Designing a minibinder against an Acetobacteraceae response regulator

The target was a response regulator from Acetobacteraceae, possibly a single domain of the full protein. Its binding site centred on a helix bearing the hydrophobic F14, V15, V16, M18, M19 and V23, flanked by the acidic E13, E21 and D22. Alongside lay the loop residues P106 and S108 and the helical L109 and R110.

Target sequence: MLNGKRILVVEDEFVVSMMLEDVLTDAGAMVLGPAVSVRDALGLLDVAMLDGGVSAAVLDLRLGRENGIVVADALRKCGVPYVFTTGLGEFAELEQHEDAPVLAKPYSLRGLMQTLEKLLLDGNRFVMSPDDARQTKVPETH

Starting binder, 66 residues: MTEEERYEREAKELVRLAYRLLRPQFFEYHDGDEERADRWLQLFLRRLLEIYRAYYRAVARLFGRR

Backbone model:
């Protein structure tokens, strides 16, 4: 469950963002956003980091014609863990974010919730050195 | 707020209500398979939103011609 967590949602499609907001709110989270653009997301992040912080983010790689990587850069700087959602499987665009979980659309809301819960259990963003295995392949959760 | 913005807000609230009312029914229809139910509900709600938007455009065109 996500009681007391503040989750930034960056998603420009209304139906998807509405369903995300419902699931997250039902789990006890406060939803920040949904932000529909890079500019909206960066503005919300700035405000939230001054007021309560951001526990984790759900980040669409494509926001219309914009690239969500700009938001991921900002989230990493703030120490906020994040999960990508994508419709295109654009692994080459992840660069320094290759250790972040990625969910292909249409993704299951259950799968998204499990991913967020895992991210939040690390307490601080799960950051591994470049020599470590990817988060999804690391057996440390056994 | 423009008339289009108002109708867009109203369409979204209708879709939000439909989601809350129909999700349990879609879950039951798909034998408790949440993933399948959510996918089909998402497709249905996208269609519903499109229908409302088309309705608004038709109404605006009808009255705008007078």
């Amino acid at each position: 469950m996500l009681n007391g967590k503040r989750i930034l949602v960056v998603e420009d499609e209304f139906v998807v963002s509405m369903m995300l907001e419902d699931v997250l709110t039902d789990a006890g989270a406060m939803v920040l956003g949904p932000a529909v653009s890079v500019r909206d997301a960066l503005g919300l992040l700035d405000v939230a980091m001054l007021d309560g912080g951001v526990s984790a983010a759900v980040l669409d790689l494509r926001l219309g014609r914009e690239n969500g990587i700009v938001v991921a850069d900002a989230l990493r700087k703030c120490g906020v863990p994040y999960v990508f959602t994508t419709g295109l499987g654009e692994f080459a665009e992840l660069e320094q974010h290759e250790d972040a979980p990625v969910l292909a659309k249409p993704y299951s809301l259950r799968g998204l919730m499990q991913t967020l819960e895992k991210l939040l259990l690390d307490g601080n963003r799960f950051v591994m050195s470049p020599d470590d295995a990817r988060q999804t392949k690391v057996p440390e959760t056994h | 707020m423009t008339e289009e913005e108002r109708y867009e807000r109203e369409a979204k609230e209708l879709v939000r209500l439909a989601y809350r009312l129909l999700r349990p029914q879609f879950f039951e229809y798909h034998d408790g398979d949440e993933e399948r139910a959510d996918r089909w509900l998402q497709l249905f709600l996208r269609r519903l939103l499109e229908i409302y938007r088309a309705y608004y455009r038709a109404v605006a065109r009808l009255f705008g011609r007078r």

All structures and binding outcomes described here were computed, and none was measured. The starting binder met the site with two helices, the first contributing K12, V15, R16 and Y19, and the second E35, D38, R39, Q42, L45, R46 and L49. Every substitution was made in the binder, on the best design so far, here called the working design.

Trial 1 combined Y19A with E35D and scored about level with the working design, which was retained. Y19 had lain against target M18 and M19 and hydrogen-bonded to D22, whereas alanine reached only M18. However, D35 added a hydrogen bond to target S108, and binder L41 met target M19, so gains may have offset losses.

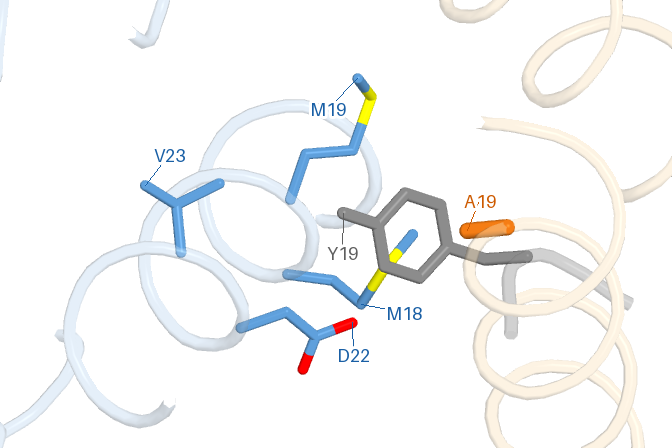
Y19A near target M18, M19, D22 and V23, with the old side chain gray, the new one orange and target residues blue. Each close-up shows one of several predicted models, with close polar atoms joined by dashes; some don't hold up in repeat predictions, and the text doesn't count them.

Trial 2, E35K with R46Y, scored below the working design. E35 had rested on target S108, but lysine only grazed S108 and P106. Tyrosine kept the contacts of R46 with target E13 and V15, although a hydrogen bond replaced the salt bridge to E13. Either weakened interaction could have been responsible.

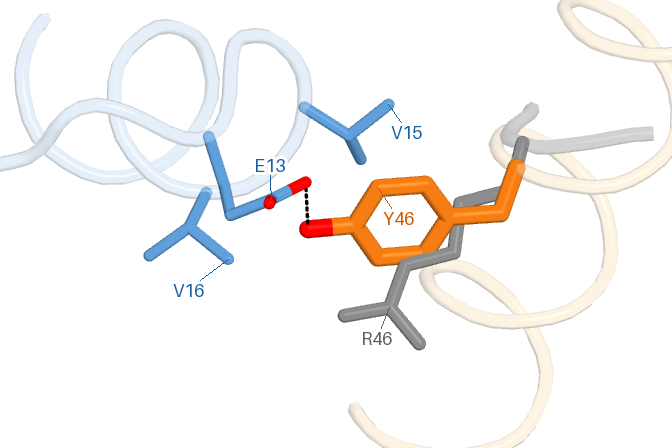
R46Y with target E13, V15 and V16.

Trial 3 paired K12I with Y19H and scored far below the working design. K12 had touched target F14, and Y19 had spanned target M18, M19 and D22. The variant could not be placed reliably on the target, leaving no new contacts to interpret.

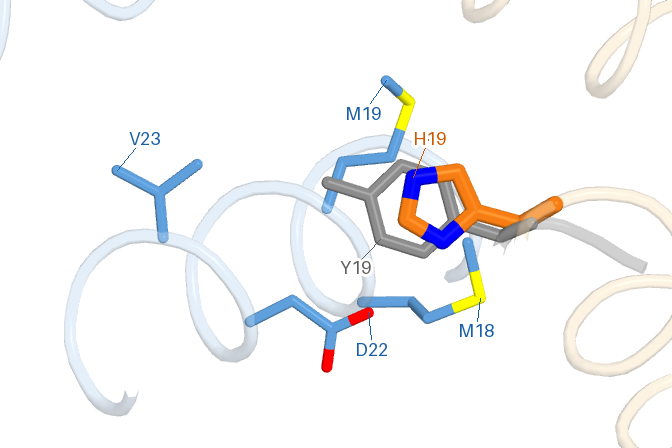
Y19H with target M18, M19, D22 and V23.

In trial 4, R16K and E35D together scored on a par with the working design and were not adopted. Lysine, also long and positive, preserved the contact of R16 with target M18 and added F14. D35 again hydrogen-bonded to target S108, but these additions brought no net benefit.

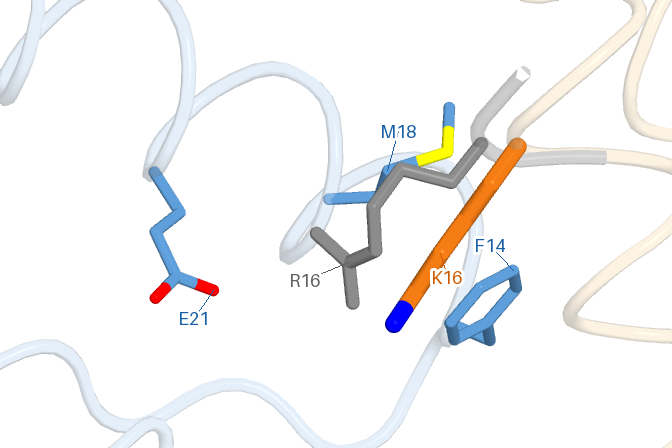
R16K with target F14, M18 and E21.

Trial 5 made the single substitution Y19R, which scored far below the working design. No dependable pose emerged. Although arginine might have paired with target D22, the tyrosine had also covered two target methionines, a greasy surface that probably suited a charged group poorly.

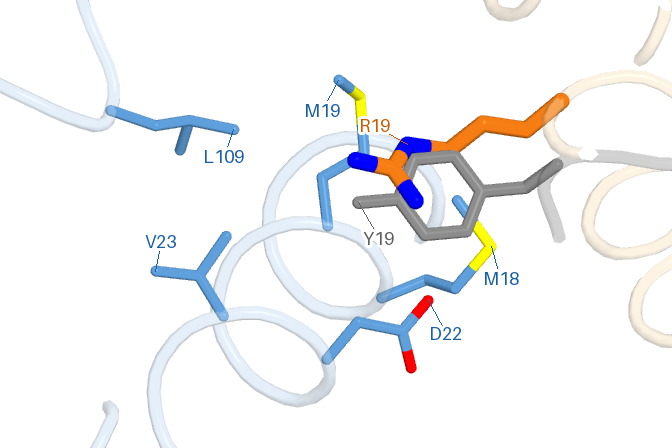
Y19R with target M18, M19, D22, V23 and L109.

V15L, in trial 6, scored below the working design. The binder's valine had sat against target F14 and M18, while leucine merely brushed these and target V15. A larger side chain thus made less contact, suggesting that shape mattered more here than hydrophobic bulk.

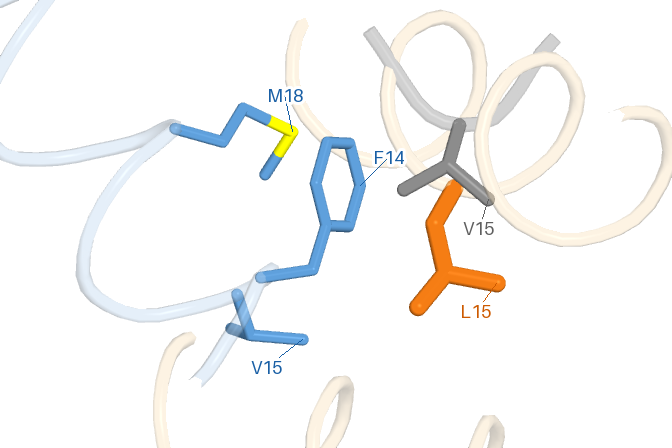
V15L with target F14, V15 and M18.

Trial 7 introduced E34Q and L45K and scored far below the working design. The binding mode became uncertain. E34 had only skimmed target R110, whereas L45 had packed against target V15, so a charge at that hydrophobic contact was the likelier cause.

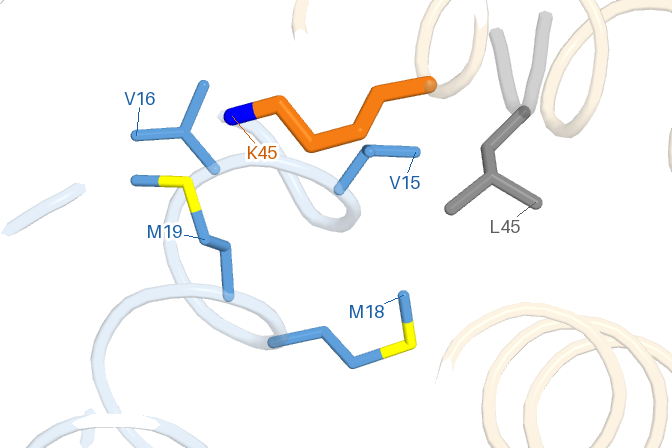
L45K with target V15, V16, M18 and M19.

With K12F and E34Y, trial 8 scored far below the working design. Aromatic rings replaced the lysine beside target F14 and the glutamate near target R110. Without a trustworthy pose, there was no evidence that either ring found a partner, and their effects could not be separated.

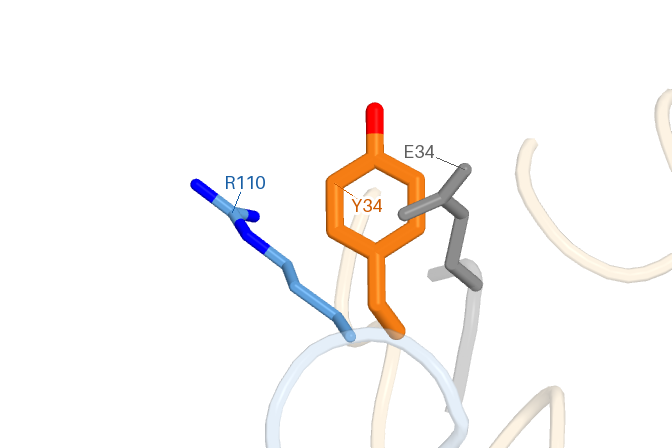
E34Y with target R110.

Trial 9, Q42L with R46A, scored below the working design. Q42 had touched only target M19, and leucine extended this to target V15 and V16. Alanine, however, gave up the salt bridge from R46 to target E13 and scarcely reached target V15, a loss that may have outweighed the added packing.

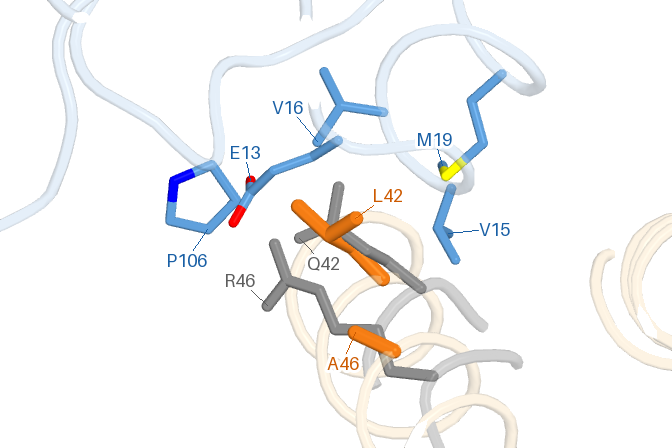
Q42L and R46A with target E13, V15, V16, M19 and P106.

Trial 10 joined L45I to R46Y and scored far below the working design. Both original residues had contacted target V15, and R46 had also paired with target E13. No reliable complex was predicted. R46Y had been part of a milder decline in trial 2, which cast some suspicion on the isoleucine.

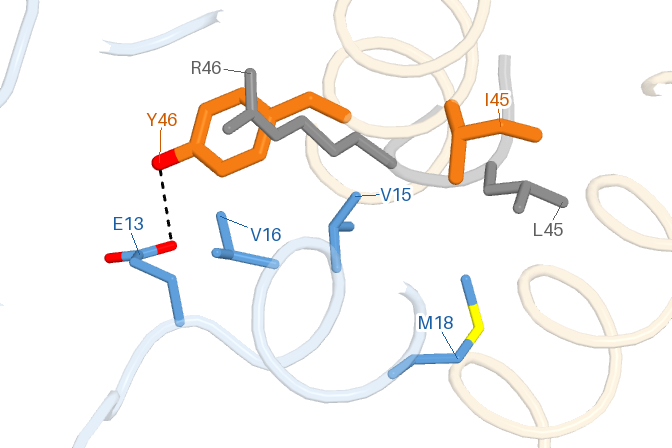
R46Y and L45I with target E13, V15, V16 and M18.

In trial 11, Y19E and E35Q scored far below the working design, and the binder's position was unresolved. Glutamate put a negative charge where tyrosine had hydrogen-bonded to the acidic target D22, making repulsion plausible. The effect of glutamine, where E35 had met target S108, remained unknown.

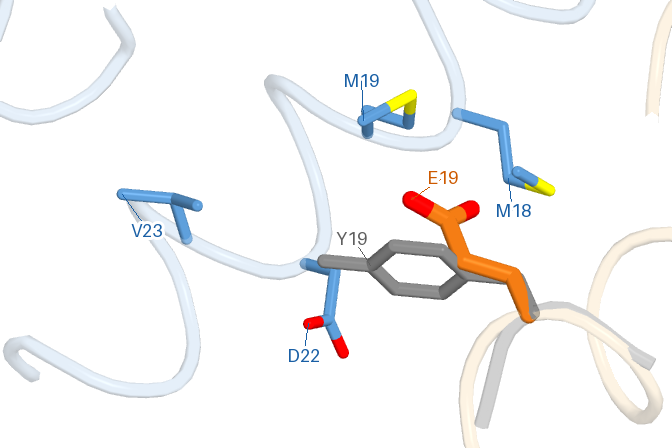
Y19E with target M18, M19, D22 and V23, the variant laid onto the earlier design's pose.

Trial 12 combined R46H with L49V and scored below the working design. Histidine, shorter and mostly neutral, was a poor candidate to maintain the salt bridge to target E13, and valine had less reach than the leucine that had touched target F14. The pose was too uncertain to confirm either loss.

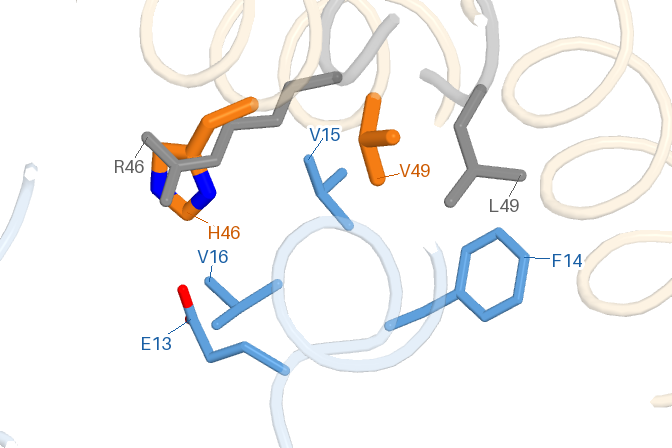
R46H and L49V with target E13, F14, V15 and V16.

Trial 13 made the single substitution Q42A, which scored above the working design and was carried forward. Alanine contacted target M19, just as glutamine had, so the gain did not come from new partners. A small, helix-favoring residue may have fitted this hydrophobic surface more easily than a flexible polar amide.

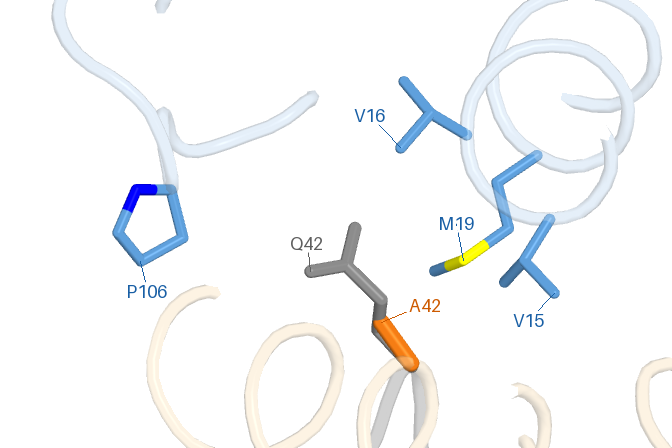
Q42A with target V15, V16, M19 and P106.

Trial 14, E34Q with E35D, scored above the working design, and both substitutions were kept. Position 34 lost its marginal contact with target R110, while D35 stayed against target S108 and formed a salt bridge with R110. That bridge was a plausible cause, but E35D was never tested alone and had accompanied unchanged outcomes in trials 1 and 4.

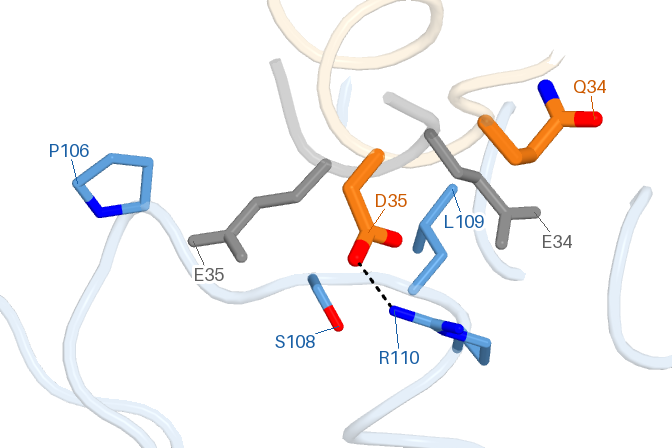
E35D and E34Q with target P106, S108, L109 and R110.

L45I, in trial 15, scored far below the working design. Isoleucine touched target V15 as leucine had, but binder V15 lost contact with target M18. This small difference hardly explained so large a drop. Branching close to the backbone may have disturbed the helix or its seating, which would also fit trial 10.

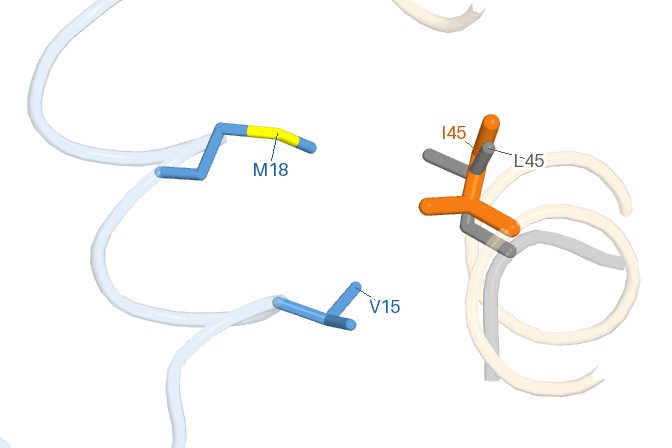
L45I with target V15 and M18.

Trial 16 paired R16V with R20Q and scored far below the working design. Valine touched target F14 instead of M18, and binder V15 also lost M18. Position 20 had no stable contact with the target before or after. Uncovering M18 may have been costly, as may removing two positive charges near an acidic edge.

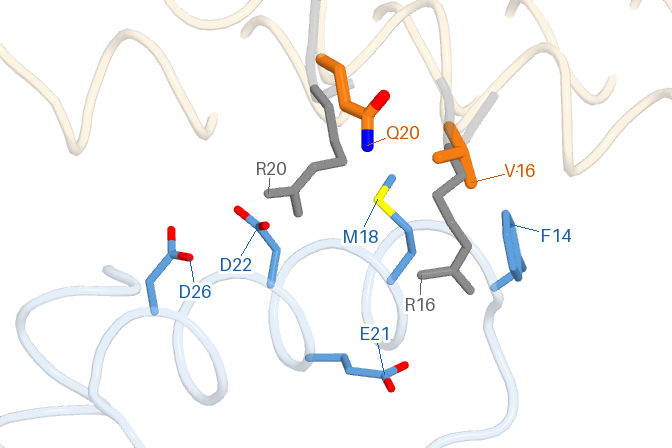
R16V and R20Q with target F14, M18, E21, D22 and D26.

In trial 17, K12R and D31G scored above the working design, and the variant took its place. Arginine lay against target F14 as lysine had, and loop position 31 remained without a lasting target contact. The contacts therefore did not explain the gain. Arginine's flat, charged tip may have suited the aromatic ring, or glycine may have relaxed the loop.

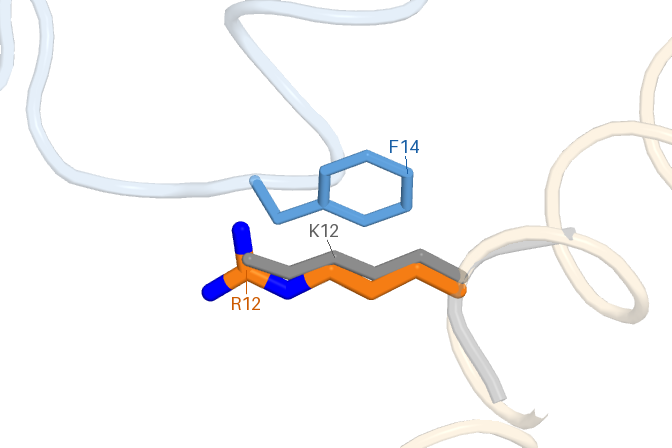
K12R with target F14, the old binder laid onto the new pose.

Trial 18 introduced R12V and D38G and scored far below the working design. No credible pose remained. Valine shortened the side chain that had reached target F14, while glycine removed the one against target M19 and L109 and may have loosened the binder's second helix.

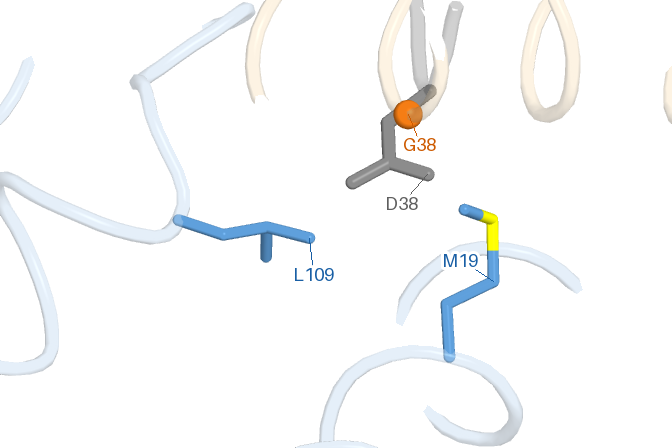
D38G with target M19 and L109.

Trial 19 made the single substitution D38Y, which scored far below the working design. Tyrosine kept the contacts with target M19 and L109, added V23 and hydrogen-bonded to the backbone of M19. Binder D35 also gained a hydrogen bond to the target L109 backbone, and binder L41 reached target M19. These extra contacts left the decline unexplained, although the bulky ring may have strained the overall fit.

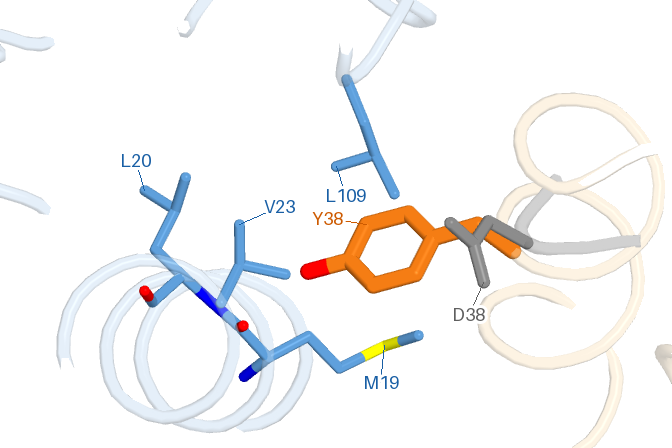
D38Y with target M19, L20, V23 and L109.

The best design was therefore that of trial 17, carrying K12R, D31G, E34Q, E35D and Q42A. It scored far above the starting binder, and its interface was predicted with confidence.

Final binder: MTEEERYEREARELVRLAYRLLRPQFFEYHGGDQDRADRWLALFLRRLLEIYRAYYRAVARLFGRR

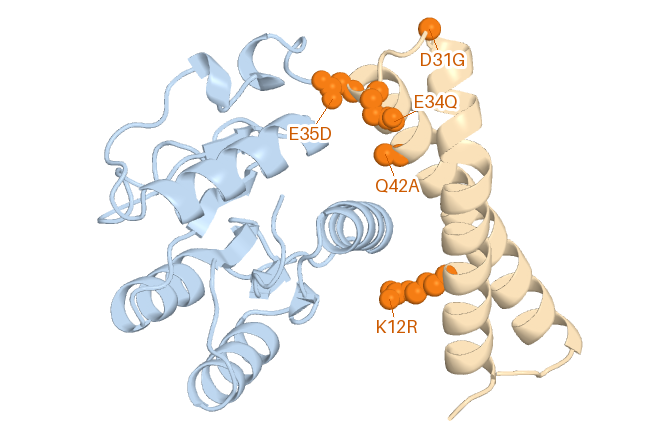
The final complex, with the target pale blue, the binder pale orange and side chains that differ from the start as orange spheres.

Overall, the predictions favored a closely fitted hydrophobic centre. Binder V15 lay against target F14, L45 against target V15, and A42 against target M19. Single substitutions supported valine over leucine at 15, leucine over isoleucine at 45, and alanine over glutamine at 42. Y19 covered target M18 and M19 and hydrogen-bonded to D22, although alanine was tolerated there alongside E35D.

Around this centre, the favored design placed complementary charges. Binder R46 paired with target E13, and D35 with target R110. Binder R16 paired with target E21 while covering F14 and M18, and lysine appeared acceptable in its place. R12 on target F14, D38 on target M19 and L109, and the unvaried R39 on target P106 completed the interface.

The predictions argued against charge at binder positions 19 and 45 and a bulky ring at 38. Every variant that replaced R46, or put a hydrophobic residue at 12 or 16, also scored lower, though each carried a second substitution. Additional contacts alone did not ensure better predicted binding, and the target appeared to prefer side chains of the right shape in the centre, with long basic residues along its acidic edges.